Mutating an antibody Fv against a DUF5615 domain-containing protein from Halobacteriales

Target sequence: MSYRVLCDESIELATTNYLQKLGHDVVRVAEVSELNEGDPDERLARYSRKTNRLVSTRDDDFLTEISPTETAGVLAQRDQSLSAREVGDIVDEMSTYLPQNELTLEYVTDQWLS

Starting Fv, numbered sequentially along each chain: VH: QVQLVQSGAEVKKPGSSVKVSCKASGGSLSISVISWVRQAPGQGLEWMGWIIAKYGKTNYAQKFQGRVIITADESSNTAYMELNSLKSEDTAVYYCAKDGRFYYDGGRSTSSRAFDIWGQGTMVTVSS VL: DIVLTQTPLSLPVSLGDQASISCRSSQSLLDSNGNTYLHWYLQKPGQSPKLLIYKVSNRASGVPDRFSGSGSGTDFTLKISRVEAEDLGVYFCSQSVTPDEVTFGAGTKLELK

Co-folded model of the target and the binder:
């Protein structure tokens, strides 16, 4: 299965590129004309719902202001030491078993690699 | 290291149901893929389905649709397989098994989709 | 369903022999990402199956290097370079190309002549 993903500015470009190589439909905030880097998180959440894109973020503060139910779902990375390849492999493993419409909030952790 | 320990052998009558447990130790089942596989005496292996406990997400082999129910209890770190409307051909050893997730050195893959850890098996005998 | 056909079904050997077991799939086991989900298990008498080889050629932890796997597409081979007594038992190939269908070959019994 493939995911539709909106990466905020906290996600490395290498991660975006690897997810695209794996066959996911990934855009970054900077690539979307309706959005600007630095926009309030609420605007990202609205765009996520409108376009049916999981919000991918490393920013812990996103979830302090935004409920995942205000988005089309959230992929939250807490472990900043994960490489772009590891993050992509974790997300791709999730997509093998979990359709996008069954995700509300999922953490990108190395538990998916063991 | 995760280890899987199953409930003991059972003798059942045709038409009844059986529920086999599979308790994990040394690691959490939460996002692990736990499968159930059976083996009739002297026969090969037959996959029945899997569960991911955190989501209650299941997938069943077509042959067992409608007769098998796979569940899990995260608080006890235990998966269960229930098989209903038992027949004599359901006499088998029932295994639980965990999918391996490996980083393939020099290449991409997080999942082998192979069963790297197996329970000891539970003999279920169906006879009148 | 993807059918796996193993040959031979019985393989009598002497200790120290080379052994070769074939698994043929009814359809390609290569997925769109370039992964081939063909695996080998050994089941010794009275024991649970144990994983030997995953994804064609990768040895599971603790598996001796006398075991090797090869193949592509629909044709796969498990080789044992020098059979030891501990290698006796039934070998199964298995496929898991999609997570909603797992199938096994019928098994190959490796036994002493």

All structures and effects on binding here are computed predictions, not measurements.

Step 1. What does heavy-chain R101W+R108Y+R113A do? Arg101 forms a salt bridge with target Glu93 and rests against Trp112, Leu113 and Ser114. Arg108 pairs with target Asp89 and Asp92, while Arg113 grazes Thr96 and Tyr97.

Result: The predicted effect is negative, so the starting design remains the reference. No reliable binding mode emerges, perhaps because an acidic surface loses its positive partners.

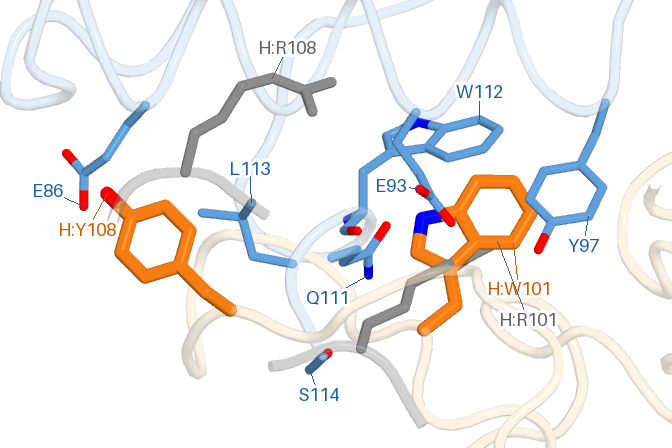
Heavy-chain R101W+R108Y overlaid on the reference pose near target Glu93 and Trp112, with old side chains gray, new ones orange and target residues blue. These views use one predicted model apiece and draw its polar contacts as dashes; the discussion ignores those that don't recur across predictions.

Step 2. How does heavy-chain R101L+T110I+S111Q fare? Besides replacing Arg101, it changes Thr110 and Ser111, which both brush target Glu93; Ser111 also skims Tyr97.

Result: This is expected to reduce affinity. The binder's placement is uncertain, but leaving target Glu93 without its salt bridge is a plausible cause.

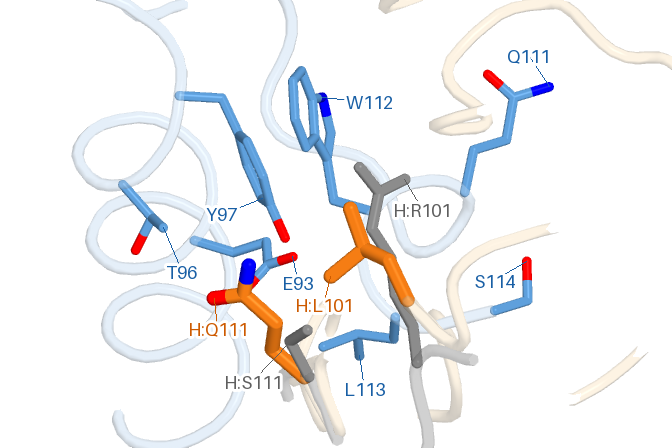
Heavy-chain R101L+S111Q overlaid on the reference pose near target Glu93 and Tyr97.

Step 3. What about heavy-chain Y55N+K57P with light-chain N33A? Tyr55 lies against target Leu98 and Trp112 and hydrogen-bonds to Glu106. Lys57 pairs with target Glu102, and Asn33 hardly reaches Leu22.

Result: The predicted effect is negative, with no dependable pose. Losing the aromatic ring may matter, as may proline's constraint on CDR-H2.

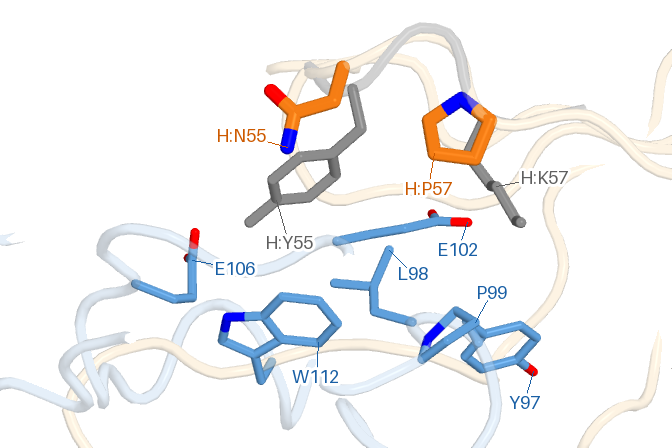
Heavy-chain Y55N+K57P overlaid on the reference pose near target Leu98, Glu102 and Glu106.

Step 4. What happens with heavy-chain R101Y alone, replacing the partner of target Glu93?

Result: Reduced affinity is expected, and the complex is again poorly defined. Tyrosine offers bulk and a hydroxyl but no charge, suggesting that this region needs a cation.

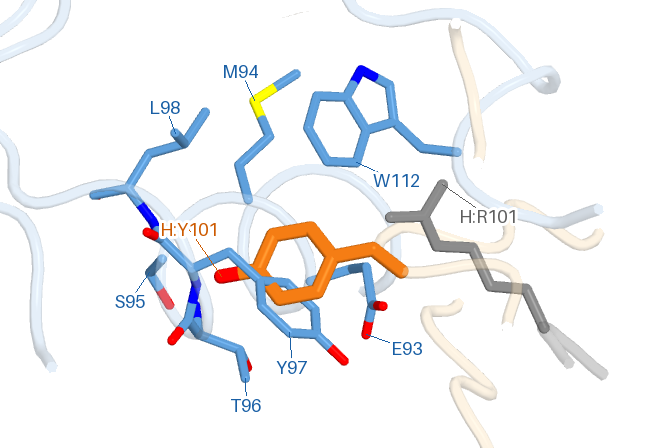
Heavy-chain R101Y overlaid on the reference pose near target Glu93 and Trp112.

Step 5. What comes of heavy-chain W50F+K57Y? Trp50 sits against target Tyr97, and Lys57 bridges to Glu102.

Result: The pair is expected to enhance affinity greatly and becomes the reference. Phe50 keeps the contact with target Tyr97, while Tyr57 covers Leu98, Pro99 and Glu102. Heavy-chain Ile52 now reaches target Leu98, and Tyr55 reaches Glu102 and Leu103. Broader packing probably outweighs the lost salt bridge, though the two mutations cannot be judged separately.

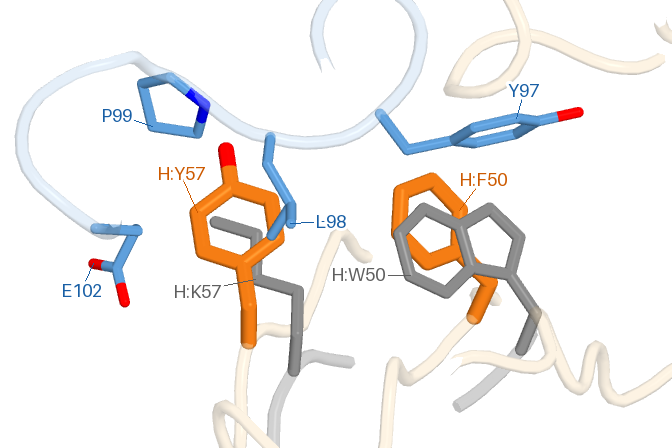
Heavy-chain W50F+K57Y beside target Tyr97, Leu98, Pro99 and Glu102.

Step 6. How does heavy-chain V33M+Y55V compare? Val33 touches target Tyr97; Tyr55 contacts Leu98, Glu102, Leu103 and Trp112 and hydrogen-bonds to Glu106.

Result: The predicted effect is strongly negative, and no convincing pose is found. Valine lacks tyrosine's reach and hydroxyl, and methionine may crowd target Tyr97.

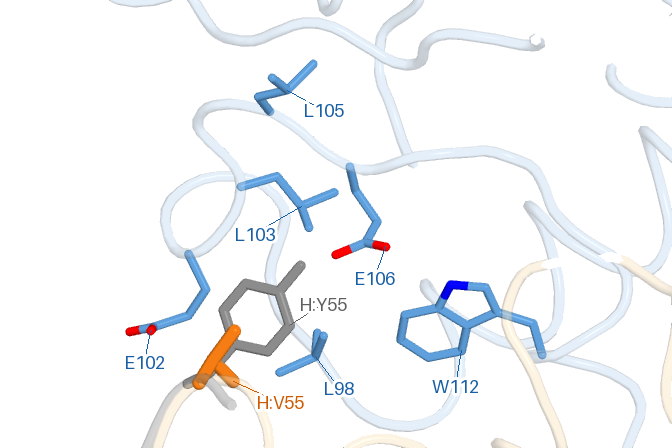
Heavy-chain Y55V overlaid on the reference pose near target Leu98, Glu106 and Trp112.

Step 7. What does heavy-chain I31S+Y55H+S109N do? Along with Tyr55, it replaces Ile31, which leans on target Gln111 and Trp112, and Ser109, which meets Leu113.

Result: It is expected to reduce affinity. The binder docks differently, with His55 hydrogen-bonding to target Glu93 and Gln111 and lying against Tyr97 and Trp112. Ser31 only grazes target Tyr97, and Asn109 Thr96. Losing the original packing around target Trp112 may permit the move.

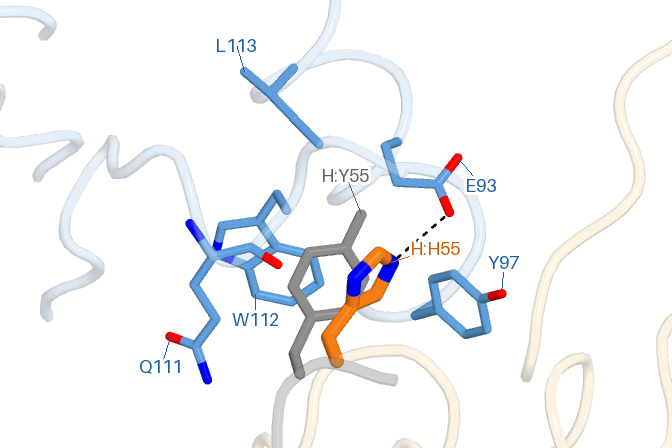
Heavy-chain Y55H near target Glu93, Gln111 and Trp112, with the old binder overlaid on the new pose.

Step 8. And heavy-chain I31R+F102I? Ile31 rests on target Gln111 and Trp112, while Phe102 lightly touches Leu113.

Result: Here the predicted effect is negative. In a different pose, Arg31 merely skims target Tyr97 and Ile102 finds no stable partner. Both replacements of Ile31 accompany a changed pose, hinting that it is a hydrophobic anchor.

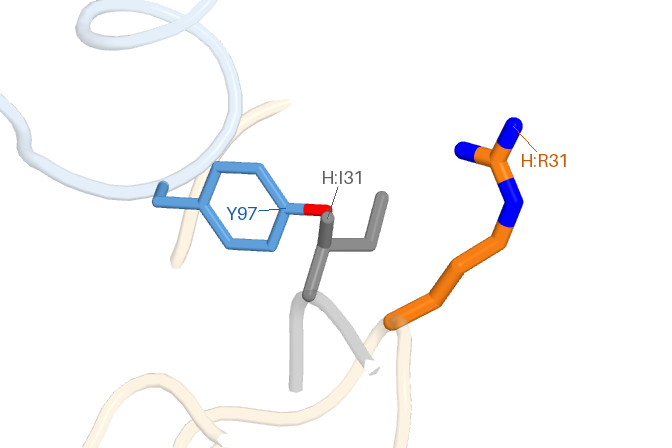
Heavy-chain I31R near target Tyr97, with the old binder overlaid on the new pose.

Step 9. What follows from heavy-chain Y57I+D99P+S111A? Tyr57 covers target Leu98, Pro99 and Glu102. Asp99 hydrogen-bonds to target Tyr97 but sits near the like-charged Glu93; Ser111 hydrogen-bonds to both.

Result: Affinity is expected to fall. The pose shifts: Ile57 retains only target Glu102, Pro99 grazes Leu113, and Ala111 touches Glu93. New contacts elsewhere, including heavy-chain Ser32 with the backbone of target Ser114, apparently cannot repay the lost packing and hydrogen bonds.

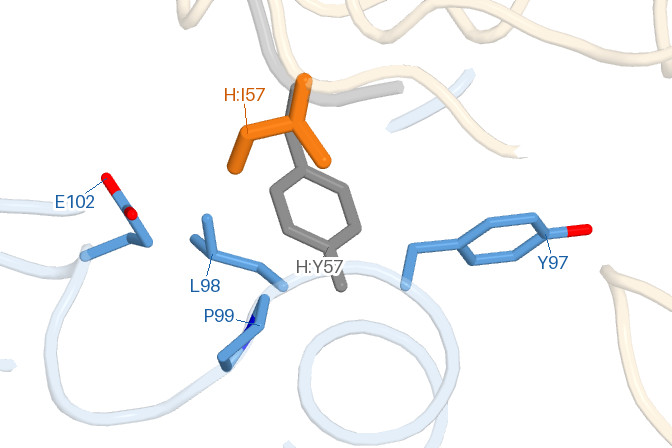
Heavy-chain Y57I beside target Leu98, Pro99 and Glu102.

Step 10. What does heavy-chain Y57W do on its own, where tyrosine spans target Leu98, Pro99 and Glu102?

Result: It is expected to reduce affinity sharply, and no trustworthy pose remains. Aromatic character alone seems insufficient; tryptophan may be too wide, and it lacks the hydroxyl.

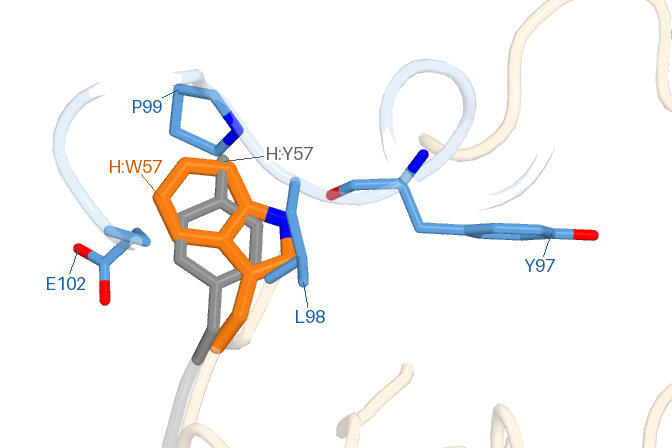
Heavy-chain Y57W overlaid on the reference pose near target Leu98, Pro99 and Glu102.

Step 11. How does heavy-chain D99N+S109R+S111N fare? Asp99 and Ser111 both lie near target Glu93 and hydrogen-bond to Tyr97, while Ser109 touches Leu113.

Result: The predicted effect is positive, making this the reference. Asn99 keeps the bond to target Tyr97 without repelling Glu93. Arg109 retains target Leu113 and adds a salt bridge to Glu86, while Asn111 bonds only to Glu93. Better charge matching is the likely benefit.

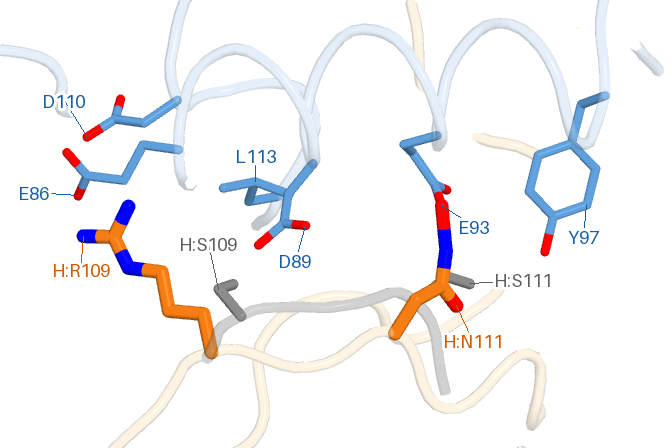
Heavy-chain S109R+S111N beside target Glu86, Glu93 and Leu113.

Step 12. What about heavy-chain V33W+Y57N? Val33 contacts target Tyr97, and Tyr57 lies across Leu98, Pro99 and Glu102.

Result: A large negative effect is predicted, with no settled placement. Tryptophan may overfill the space beside target Tyr97, while asparagine is probably too small and polar to replace the ring.

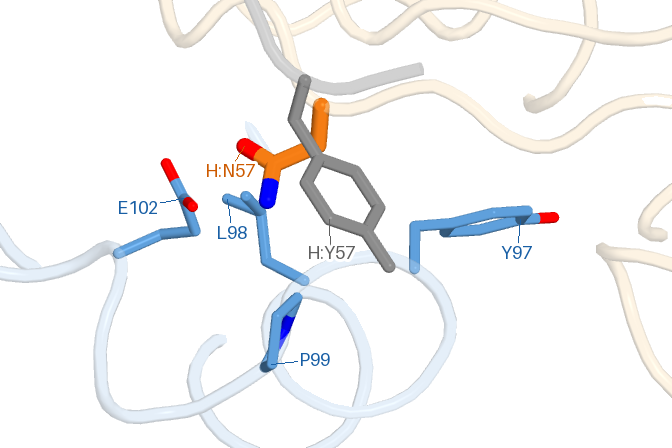
Heavy-chain Y57N overlaid on the reference pose near target Leu98, Pro99 and Glu102.

Step 13. What happens when heavy-chain N111S restores serine in place of the asparagine bonded to target Glu93?

Result: This is expected to enhance affinity and becomes the reference. Serine makes the same hydrogen bond, so the contacts do not explain the gain. The benefit in step 11 therefore probably comes from D99N, S109R or both.

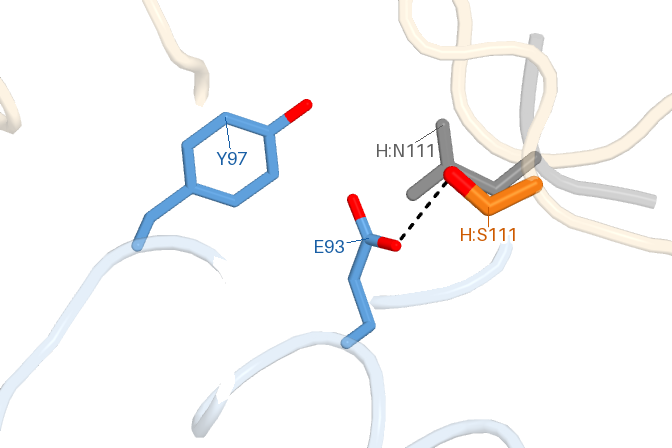
Heavy-chain N111S beside target Glu93 and Tyr97.

Step 14. What does heavy-chain V33I+N99R+R101L do? Val33 touches target Tyr97, and Asn99 hydrogen-bonds to it. Arg101 pairs with target Glu93 and contacts Trp112, Leu113 and Ser114.

Result: The predicted effect is positive, and the mutations are kept. Ile33 stays on target Tyr97, and Leu101 just brushes Ser114. Arg99 takes over the salt bridge to target Glu93 and hydrogen-bonds to the backbone of Trp112 and Ser114, which may explain why R101L is tolerated here, unlike in step 2. Heavy-chain Lys54 and Tyr55 gain bonds to the backbone of target Leu105, and Ile52 reaches Trp112, while Phe102 leaves Asp89 and Glu93.

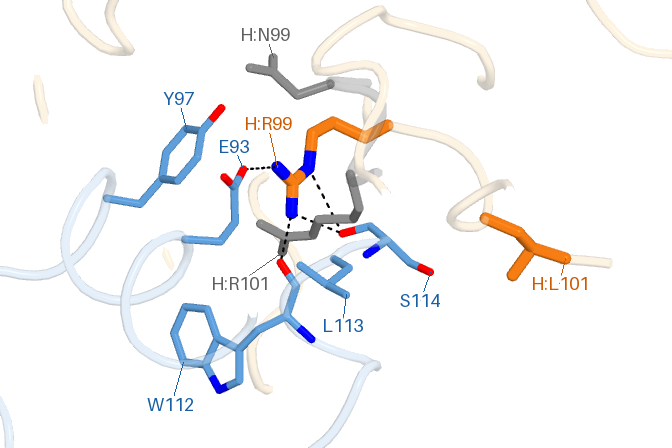
Heavy-chain N99R+R101L beside target Glu93, Trp112 and Ser114.

This last design is the best overall, with a confidently modelled interface and much better predicted binding than the start. It carries heavy-chain V33I+W50F+K57Y+D99R+R101L+S109R.

Final sequence: VH: QVQLVQSGAEVKKPGSSVKVSCKASGGSLSISIISWVRQAPGQGLEWMGFIIAKYGYTNYAQKFQGRVIITADESSNTAYMELNSLKSEDTAVYYCAKRGLFYYDGGRRTSSRAFDIWGQGTMVTVSS VL: DIVLTQTPLSLPVSLGDQASISCRSSQSLLDSNGNTYLHWYLQKPGQSPKLLIYKVSNRASGVPDRFSGSGSGTDFTLKISRVEAEDLGVYFCSQSVTPDEVTFGAGTKLELK

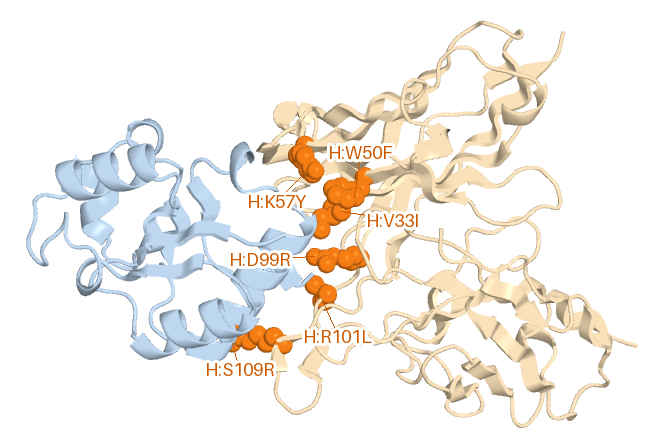
The final complex, with the target pale blue, the binder pale orange and side chains that differ from the start as orange spheres.

The predictions favor a closely fitted nonpolar surface around target Tyr97, Leu98 and Trp112. It comes from heavy-chain Ile31, Ile33, Phe50 and Ile52, with light-chain Pro99. Tyrosine is preferred at heavy-chain 55, bonding to target Glu106 alongside Lys54, and at 57, covering target Leu98, Pro99 and Glu102.

They also favor positive charge in CDR-H3: heavy-chain Arg99 and Arg113 meet target Glu93, Arg108 meets Asp89, and Arg109 meets Glu86 and Asp110. Serine is preferred to asparagine at heavy-chain 111.

They argue against leaving target Glu93 without a cation or placing an acid beside it, and against tryptophan at heavy-chain 57. Smaller residues at heavy-chain 55 and 57, polar ones at 31 and long or bulky ones at 33 also look unfavorable, although these appear only alongside other mutations.